Biochemist: How does an antibody grip helices where greasy side chains sit among glutamates and lysines, whose charges are costly to bury? That is the problem this DUF1617 family protein poses.

Target: MVKMTNKEILEKVNVLGEISLRKLPVKVSYAIGKNISKVERELKHYNKERQKLIEEYCLKEDDGTLKITDGNYDIDPERLEYFNKEINELQEIEVEMNIHKFNIELLNGYEMSPGDLMCIDFMIEE

Starting Fv: VH: QVQLVQSGAEVKKPGASVKVSCKASGYGSTLAQINWMRQAPGQGLEWMGWINDLENAIKYADKFQGRVTFTLDTSISTAYMELSRLRSDDTAVYYCARAFYYINLFPYWGQGTLVTVSS VL: DVVMTQSPLSLPVTLGQPASISCRSSQSVVDSSGDTYLHWYLQKPGQSPQLLIYKASNLVSGVPDRFSGSGSGTDFTLKISRVEAEDVGVYYCMQSLQYPYTFGQGTKLEIK

Structural biologist: Every structure and binding change here is computed, not measured. Numbering is sequential along each chain; antibody residues carry VH or VL, and the rest are the target's.

Biochemist: Is VH Leu54Tyr with VH Pro107Ile harmful or helpful to the complex?

Structural biologist: Harmful, in the prediction. In CDR-H2, VH Tyr54 keeps the backbone hydrogen bond to Asn47 but leaves Glu40, while VH Ile107 in CDR-H3 still meets Leu21. The pose shifts and the salt bridge from VH Asp53 to Lys44 breaks, a plausible cost.

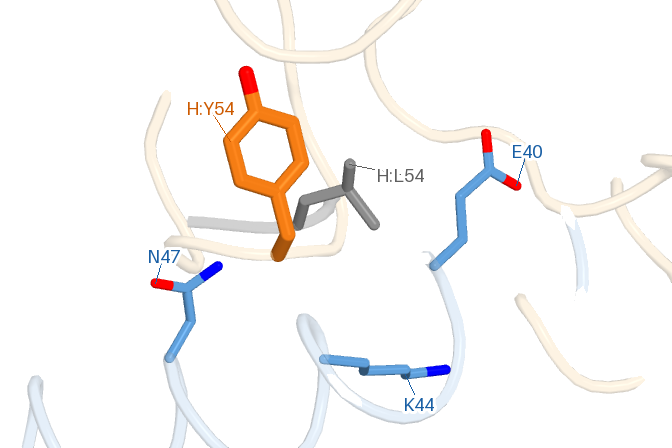
VH Leu54Tyr near Glu40, Lys44 and Asn47, with the old side chain gray, the new orange and target residues blue. Throughout, dashed lines are the polar contacts of just the one model drawn; the text goes by what most predictions agree on, which may be fewer bonds.

Biochemist: Should VH Phe100Gly with VH Tyr102Gln keep, gain or lose binding?

Structural biologist: It is likely to lose a great deal. In the baseline's CDR-H3, VH Phe100 covers Gly17 and VH Tyr102 grazes Asn14. Glycine leaves room on a helix that a ring can fill, but the mutant has no reliable pose to support that explanation.

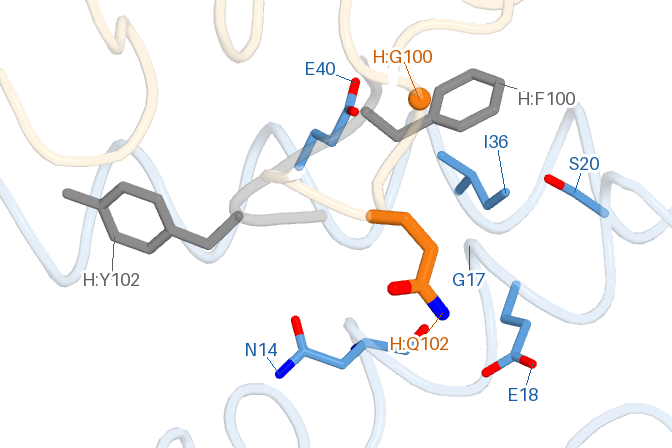
VH Phe100Gly and VH Tyr102Gln, overlaid on the baseline pose near Asn14 and Gly17.

Biochemist: What affinity change is expected from VH Thr30Trp, VH Tyr101Gln and VL Tyr54Asp?

Structural biologist: A large predicted decrease. Originally VH Thr30 hydrogen-bonds to Glu40, VH Tyr101 rests on Val13, and the framework's VL Tyr54 lies against Glu18 and Leu21. Aspartate might repel Glu18, though this mutant cannot be placed with confidence.

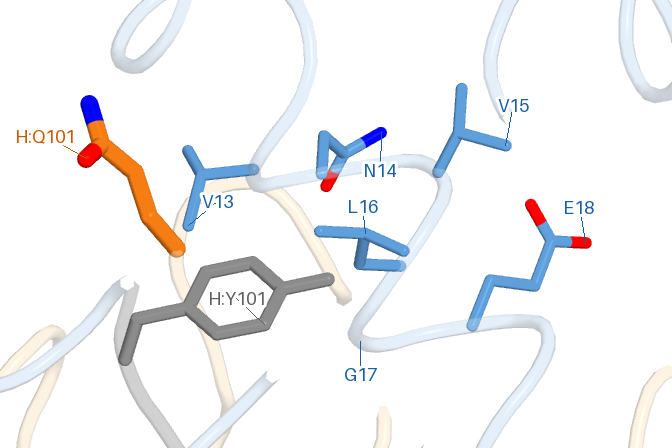
VH Tyr101Gln beside the stretch from Val13 to Glu18.

Biochemist: Do VH Leu54Lys, VH Tyr102Thr and VL Ser61Asn make a weaker binder?

Structural biologist: Yes, weaker as modelled. The pose shifts, taking VH Lys54 from Glu40 and Asn47 to Leu10 and Arg50, and the Lys44 bridge breaks. VL Asn61 in CDR-L2 keeps its backbone bond with Leu21 but releases Arg22 and Lys23. VH Thr102 remains marginal.

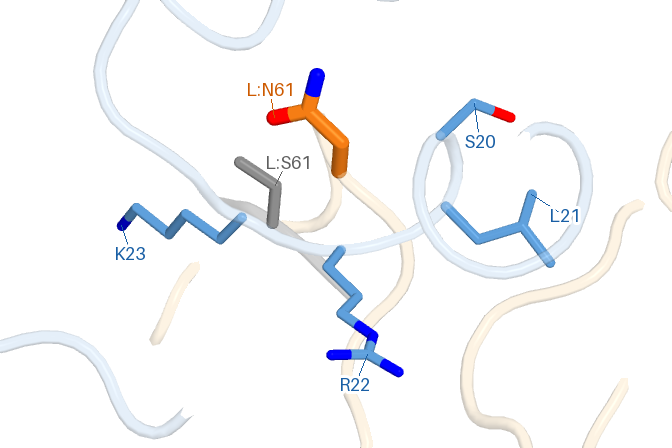
VL Ser61Asn with Leu21, Arg22 and Lys23.

Biochemist: Do VH Asp53Gln, VL Leu59Met and VL Ser61Tyr help or harm?

Structural biologist: They are predicted to harm. Neutral VH Gln53 trades the Lys44 bridge for a backbone bond to Asn47, probably a poor exchange, and VH Leu54 loses its contacts. VL Tyr61 gives up Arg22, while VL Met59 only brushes Leu21, as before.

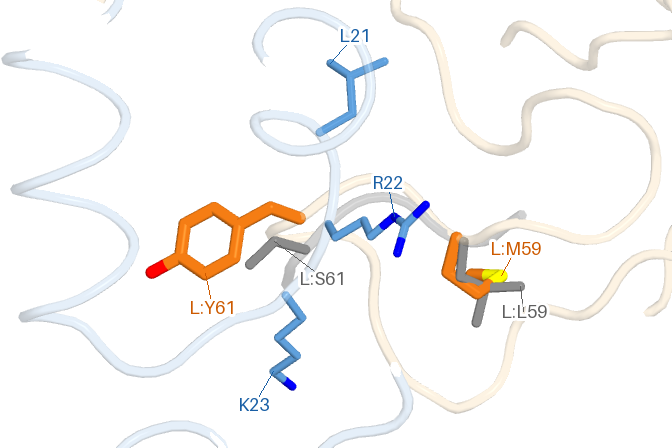
VL Ser61Tyr and VL Leu59Met near Leu21, Arg22 and Lys23.

Biochemist: Would VH Asp53Tyr, VH Tyr101Ser and VL Tyr54Trp keep, gain or lose binding?

Structural biologist: They are expected to lose binding. VH Tyr53 has no charge to pair with Lys44, and little VH Ser101 no longer reaches Val13. VL Trp54 still covers Glu18 and Leu21, so I suspect the VH substitutions.

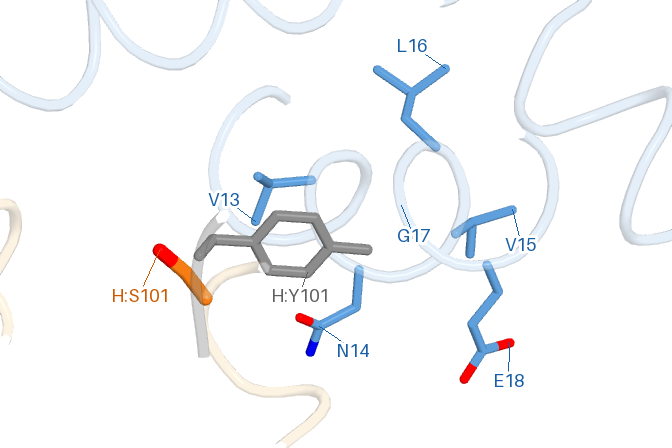
VH Tyr101Ser alongside Val13 through Glu18.

Biochemist: How should affinity change with VH Leu54Ile and VH Tyr102Gln?

Structural biologist: An increase is predicted, making this the baseline. VH Ile54 loses the Asn47 bond but adds Leu43 to its Glu40 contact, perhaps a better hydrophobic fit. VH Gln102 still only skims Asn14. Elsewhere, VL Tyr54 gains a hydrogen bond to Glu18's backbone, and VL Lys55 settles against that residue.

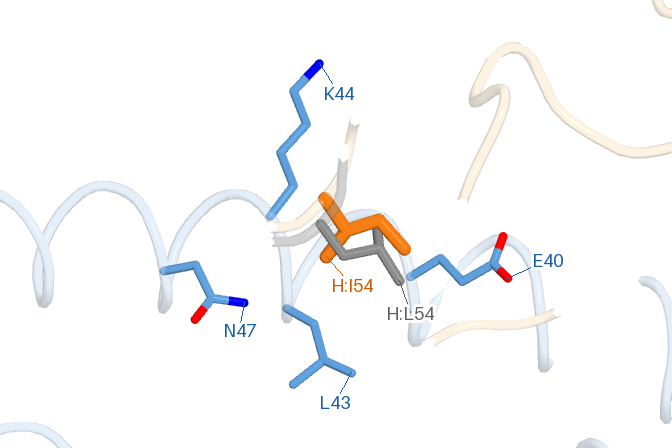
VH Leu54Ile among Glu40, Leu43, Lys44 and Asn47.

Biochemist: Is binding weaker with VH Ala32Arg, VH Arg98His and VH Tyr101Phe?

Structural biologist: Yes, by prediction. The Glu40 salt bridge passes from VH position 98 to VH Arg32 in CDR-H1, and VH Phe101 abandons Val13, Leu43 and an Asn47 hydrogen bond for Asn14. The shifted pose also loses the Lys44 bridge, so the replacement charge pair apparently cannot compensate.

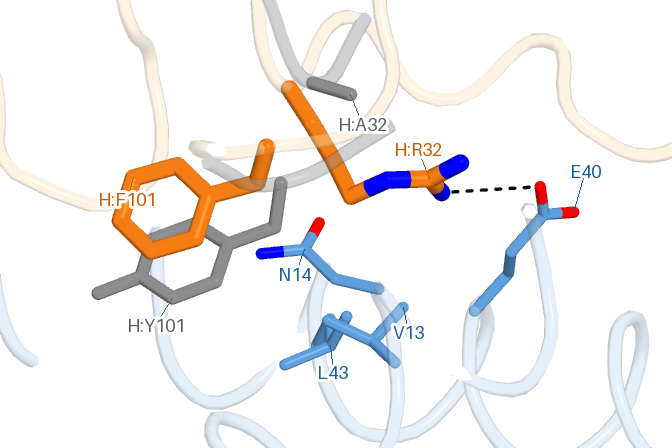
VH Tyr101Phe and VH Ala32Arg near Val13, Asn14 and Glu40, with the old binder overlaid on the new pose.

Biochemist: Are VH Glu55Leu, VH Gln102His and VL Tyr54Val harmful or helpful?

Structural biologist: Harmful, as computed. VH His102 engages Asn14, and VH Leu55 stays at the fringe of Asn47. Valine seems too short to replace the VL tyrosine: the hydrogen bond and packing around Glu18 and Leu21 largely disappear.

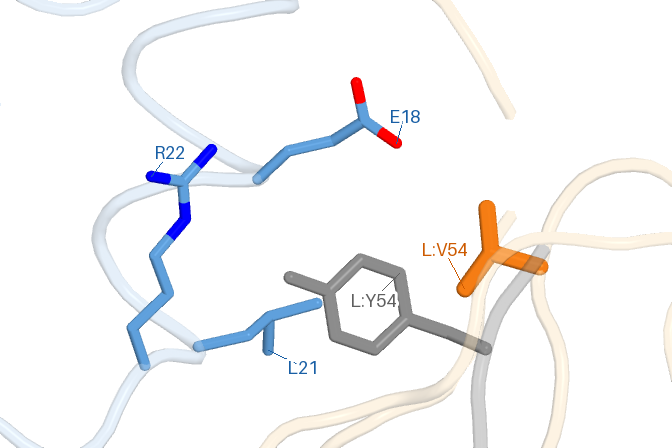
VL Tyr54Val beside Glu18, Leu21 and Arg22.

Biochemist: Is binding kept, gained or lost with VH Glu55Thr, VH Ala99Gly and VH Ile103Ser?

Structural biologist: A gain is expected, and all three join the baseline. VH Thr55 now sits against Asn47, and VH Tyr27 reaches Lys34. Yet VH Gly99 makes no lasting contact and VH Ser103 surrenders packing against Asn14 and Gly17, so the contacts explain this only partly.

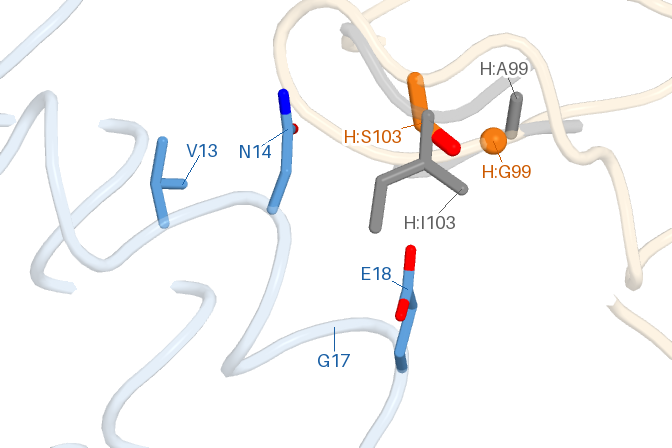
VH Ile103Ser and VH Ala99Gly near Asn14 and Gly17.

Biochemist: What happens to affinity with VH Tyr101Phe and VH Tyr108Ala?

Structural biologist: A modelled decrease. VH Phe101 retains Leu10, Val13 and Leu43 and adds backbone bonds, but without the hydroxyl it loses Asn47. VH Ala108 drops light contact with Ser20 and Leu21. Either loss could matter.

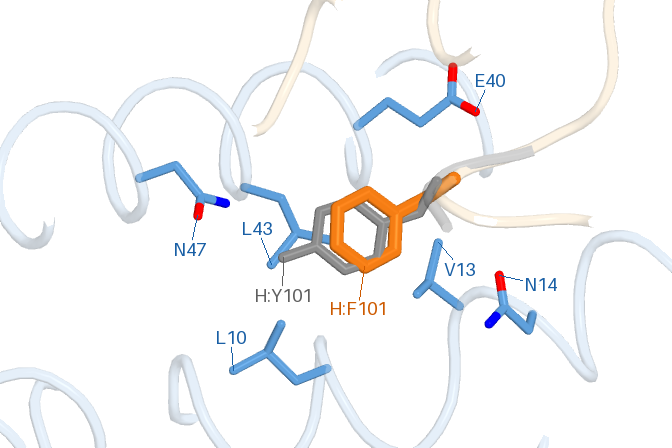
VH Tyr101Phe among Leu10, Val13, Leu43 and Asn47.

Biochemist: Do VH Asp53Thr, VH Ile54Phe and VL Lys55Ser weaken the binder?

Structural biologist: Yes, that is the prediction. VH Thr53 and VL Ser55 forfeit salt bridges to Lys44 and Glu18 respectively, while VH Phe54 exchanges Glu40 for Asn47. A new bridge from VH Lys59 to Asp70 seems insufficient.

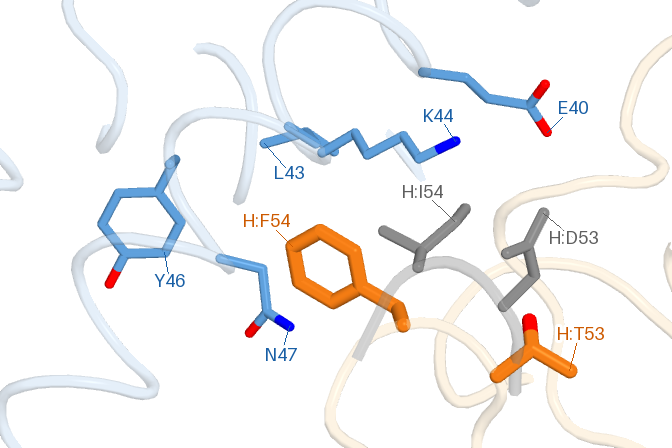
VH Ile54Phe and VH Asp53Thr near Glu40, Leu43, Lys44 and Asn47.

Biochemist: Do VH Gln33Asn, VH Asn56Asp and VL Ser33Asp harm or help?

Structural biologist: They are predicted to help, and enter the baseline. None of these loop positions holds the target steadily, before or after. VH Gln102 gains packing against Asn14, but the cause remains unclear.

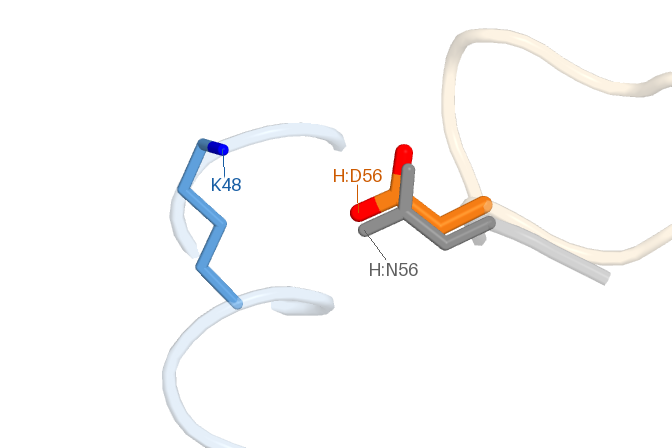
VH Asn56Asp shown with Lys48.

Biochemist: Should VH Tyr101Gln with VL Tyr54Asn keep, gain or lose binding?

Structural biologist: A loss is expected. VH Gln101 holds only Val13, losing Leu10, Leu43 and Asn47, while VL Asn54 leaves Leu21 and hardly reaches Glu18. These amides probably lack the rings' broad nonpolar surface.

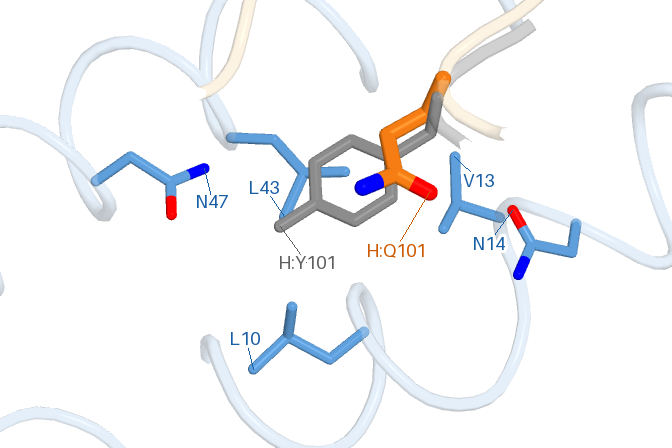
VH Tyr101Gln with Leu10, Val13, Leu43 and Asn47.

Biochemist: What affinity change comes with VH Tyr27Asn, VH Gln102Tyr and VL Tyr54Trp?

Structural biologist: None to speak of in the prediction, so the baseline stands. VH Asn27 leaves Lys34, and VH Tyr102 stays on Asn14. VL Trp54 loses the Glu18 hydrogen bond but extends its packing to Arg22, possibly balancing the losses.

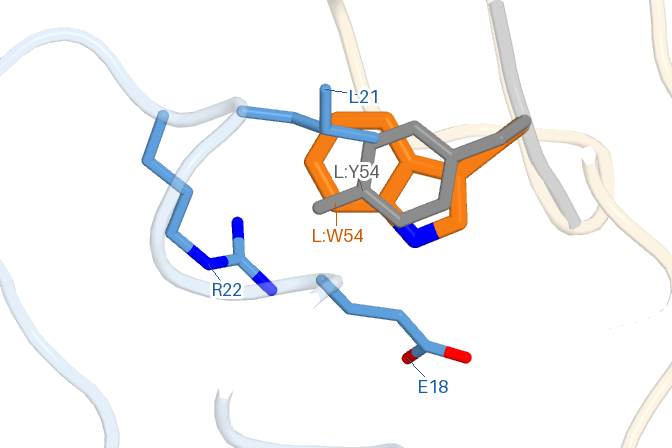
VL Tyr54Trp near Glu18, Leu21 and Arg22.

Biochemist: Is the mutant with VH Ile54Phe, VH Gln102Thr and VL Tyr54Arg weaker?

Structural biologist: Yes, as modelled. Both VH replacements keep their partners, though VH Thr55 loses Asn47. VL Arg54 forms a salt bridge with Glu18 but uncovers Leu21 and approaches Arg22, which may repel it.

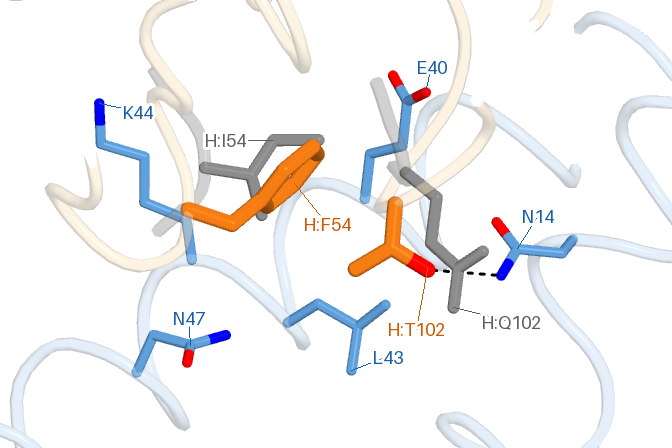
VH Ile54Phe and VH Gln102Thr with Asn14, Glu40, Leu43 and Lys44.

Biochemist: Are VH Tyr27Glu, VH Leu105Pro and VL Lys55Asn helpful or harmful?

Structural biologist: Very harmful, by prediction. VH Glu27 merely grazes Lys34, where the ring packs in the baseline, and VL Asn55 loses the Glu18 bridge. VH Pro105 remains peripheral, although proline could distort CDR-H3.

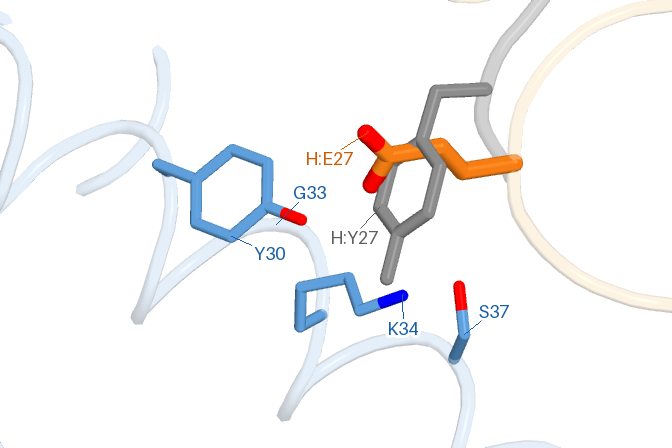
VH Tyr27Glu near Tyr30, Lys34 and Ser37.

Biochemist: Which design comes out best?

Structural biologist: The one carrying VH Gln33Asn, Leu54Ile, Glu55Thr, Asn56Asp, Ala99Gly, Tyr102Gln and Ile103Ser, plus VL Ser33Asp. Its interface is confidently modelled, and its predicted binding is far better than the starting design's.

Final Fv: VH: QVQLVQSGAEVKKPGASVKVSCKASGYGSTLANINWMRQAPGQGLEWMGWINDITDAIKYADKFQGRVTFTLDTSISTAYMELSRLRSDDTAVYYCARGFYQSNLFPYWGQGTLVTVSS VL: DVVMTQSPLSLPVTLGQPASISCRSSQSVVDSDGDTYLHWYLQKPGQSPQLLIYKASNLVSGVPDRFSGSGSGTDFTLKISRVEAEDVGVYYCMQSLQYPYTFGQGTKLEIK

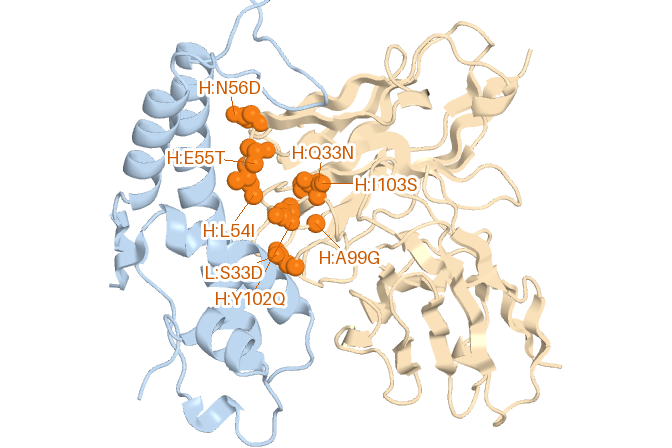
The final complex, with the target pale blue, the binder pale orange and substituted side chains as orange spheres.

Biochemist: What does this target want from a binder?

Structural biologist: The substitutions come in groups, so individual roles are inferred. The predictions favor matched charges: VH Asp53 for Lys44, VH Arg98 for Glu40 and VL Lys55 for Glu18. They also favor rings on the helices: VH Phe100 over Gly17 and Leu21, VH Tyr101 across Leu10, Val13 and Leu43 while bonding to Asn47, and tyrosine, or perhaps tryptophan, at VL position 54. Around these, VH Ile54 fits Leu43, polar VH Thr55 and VH Gln102 meet Asn47 and Asn14, and small VL Ser61 lies along Leu21 to Lys23.

The predictions argue against neutralizing those charges, shrinking those rings, or putting an aromatic residue or lysine at VH position 54, even when a new contact appears in return.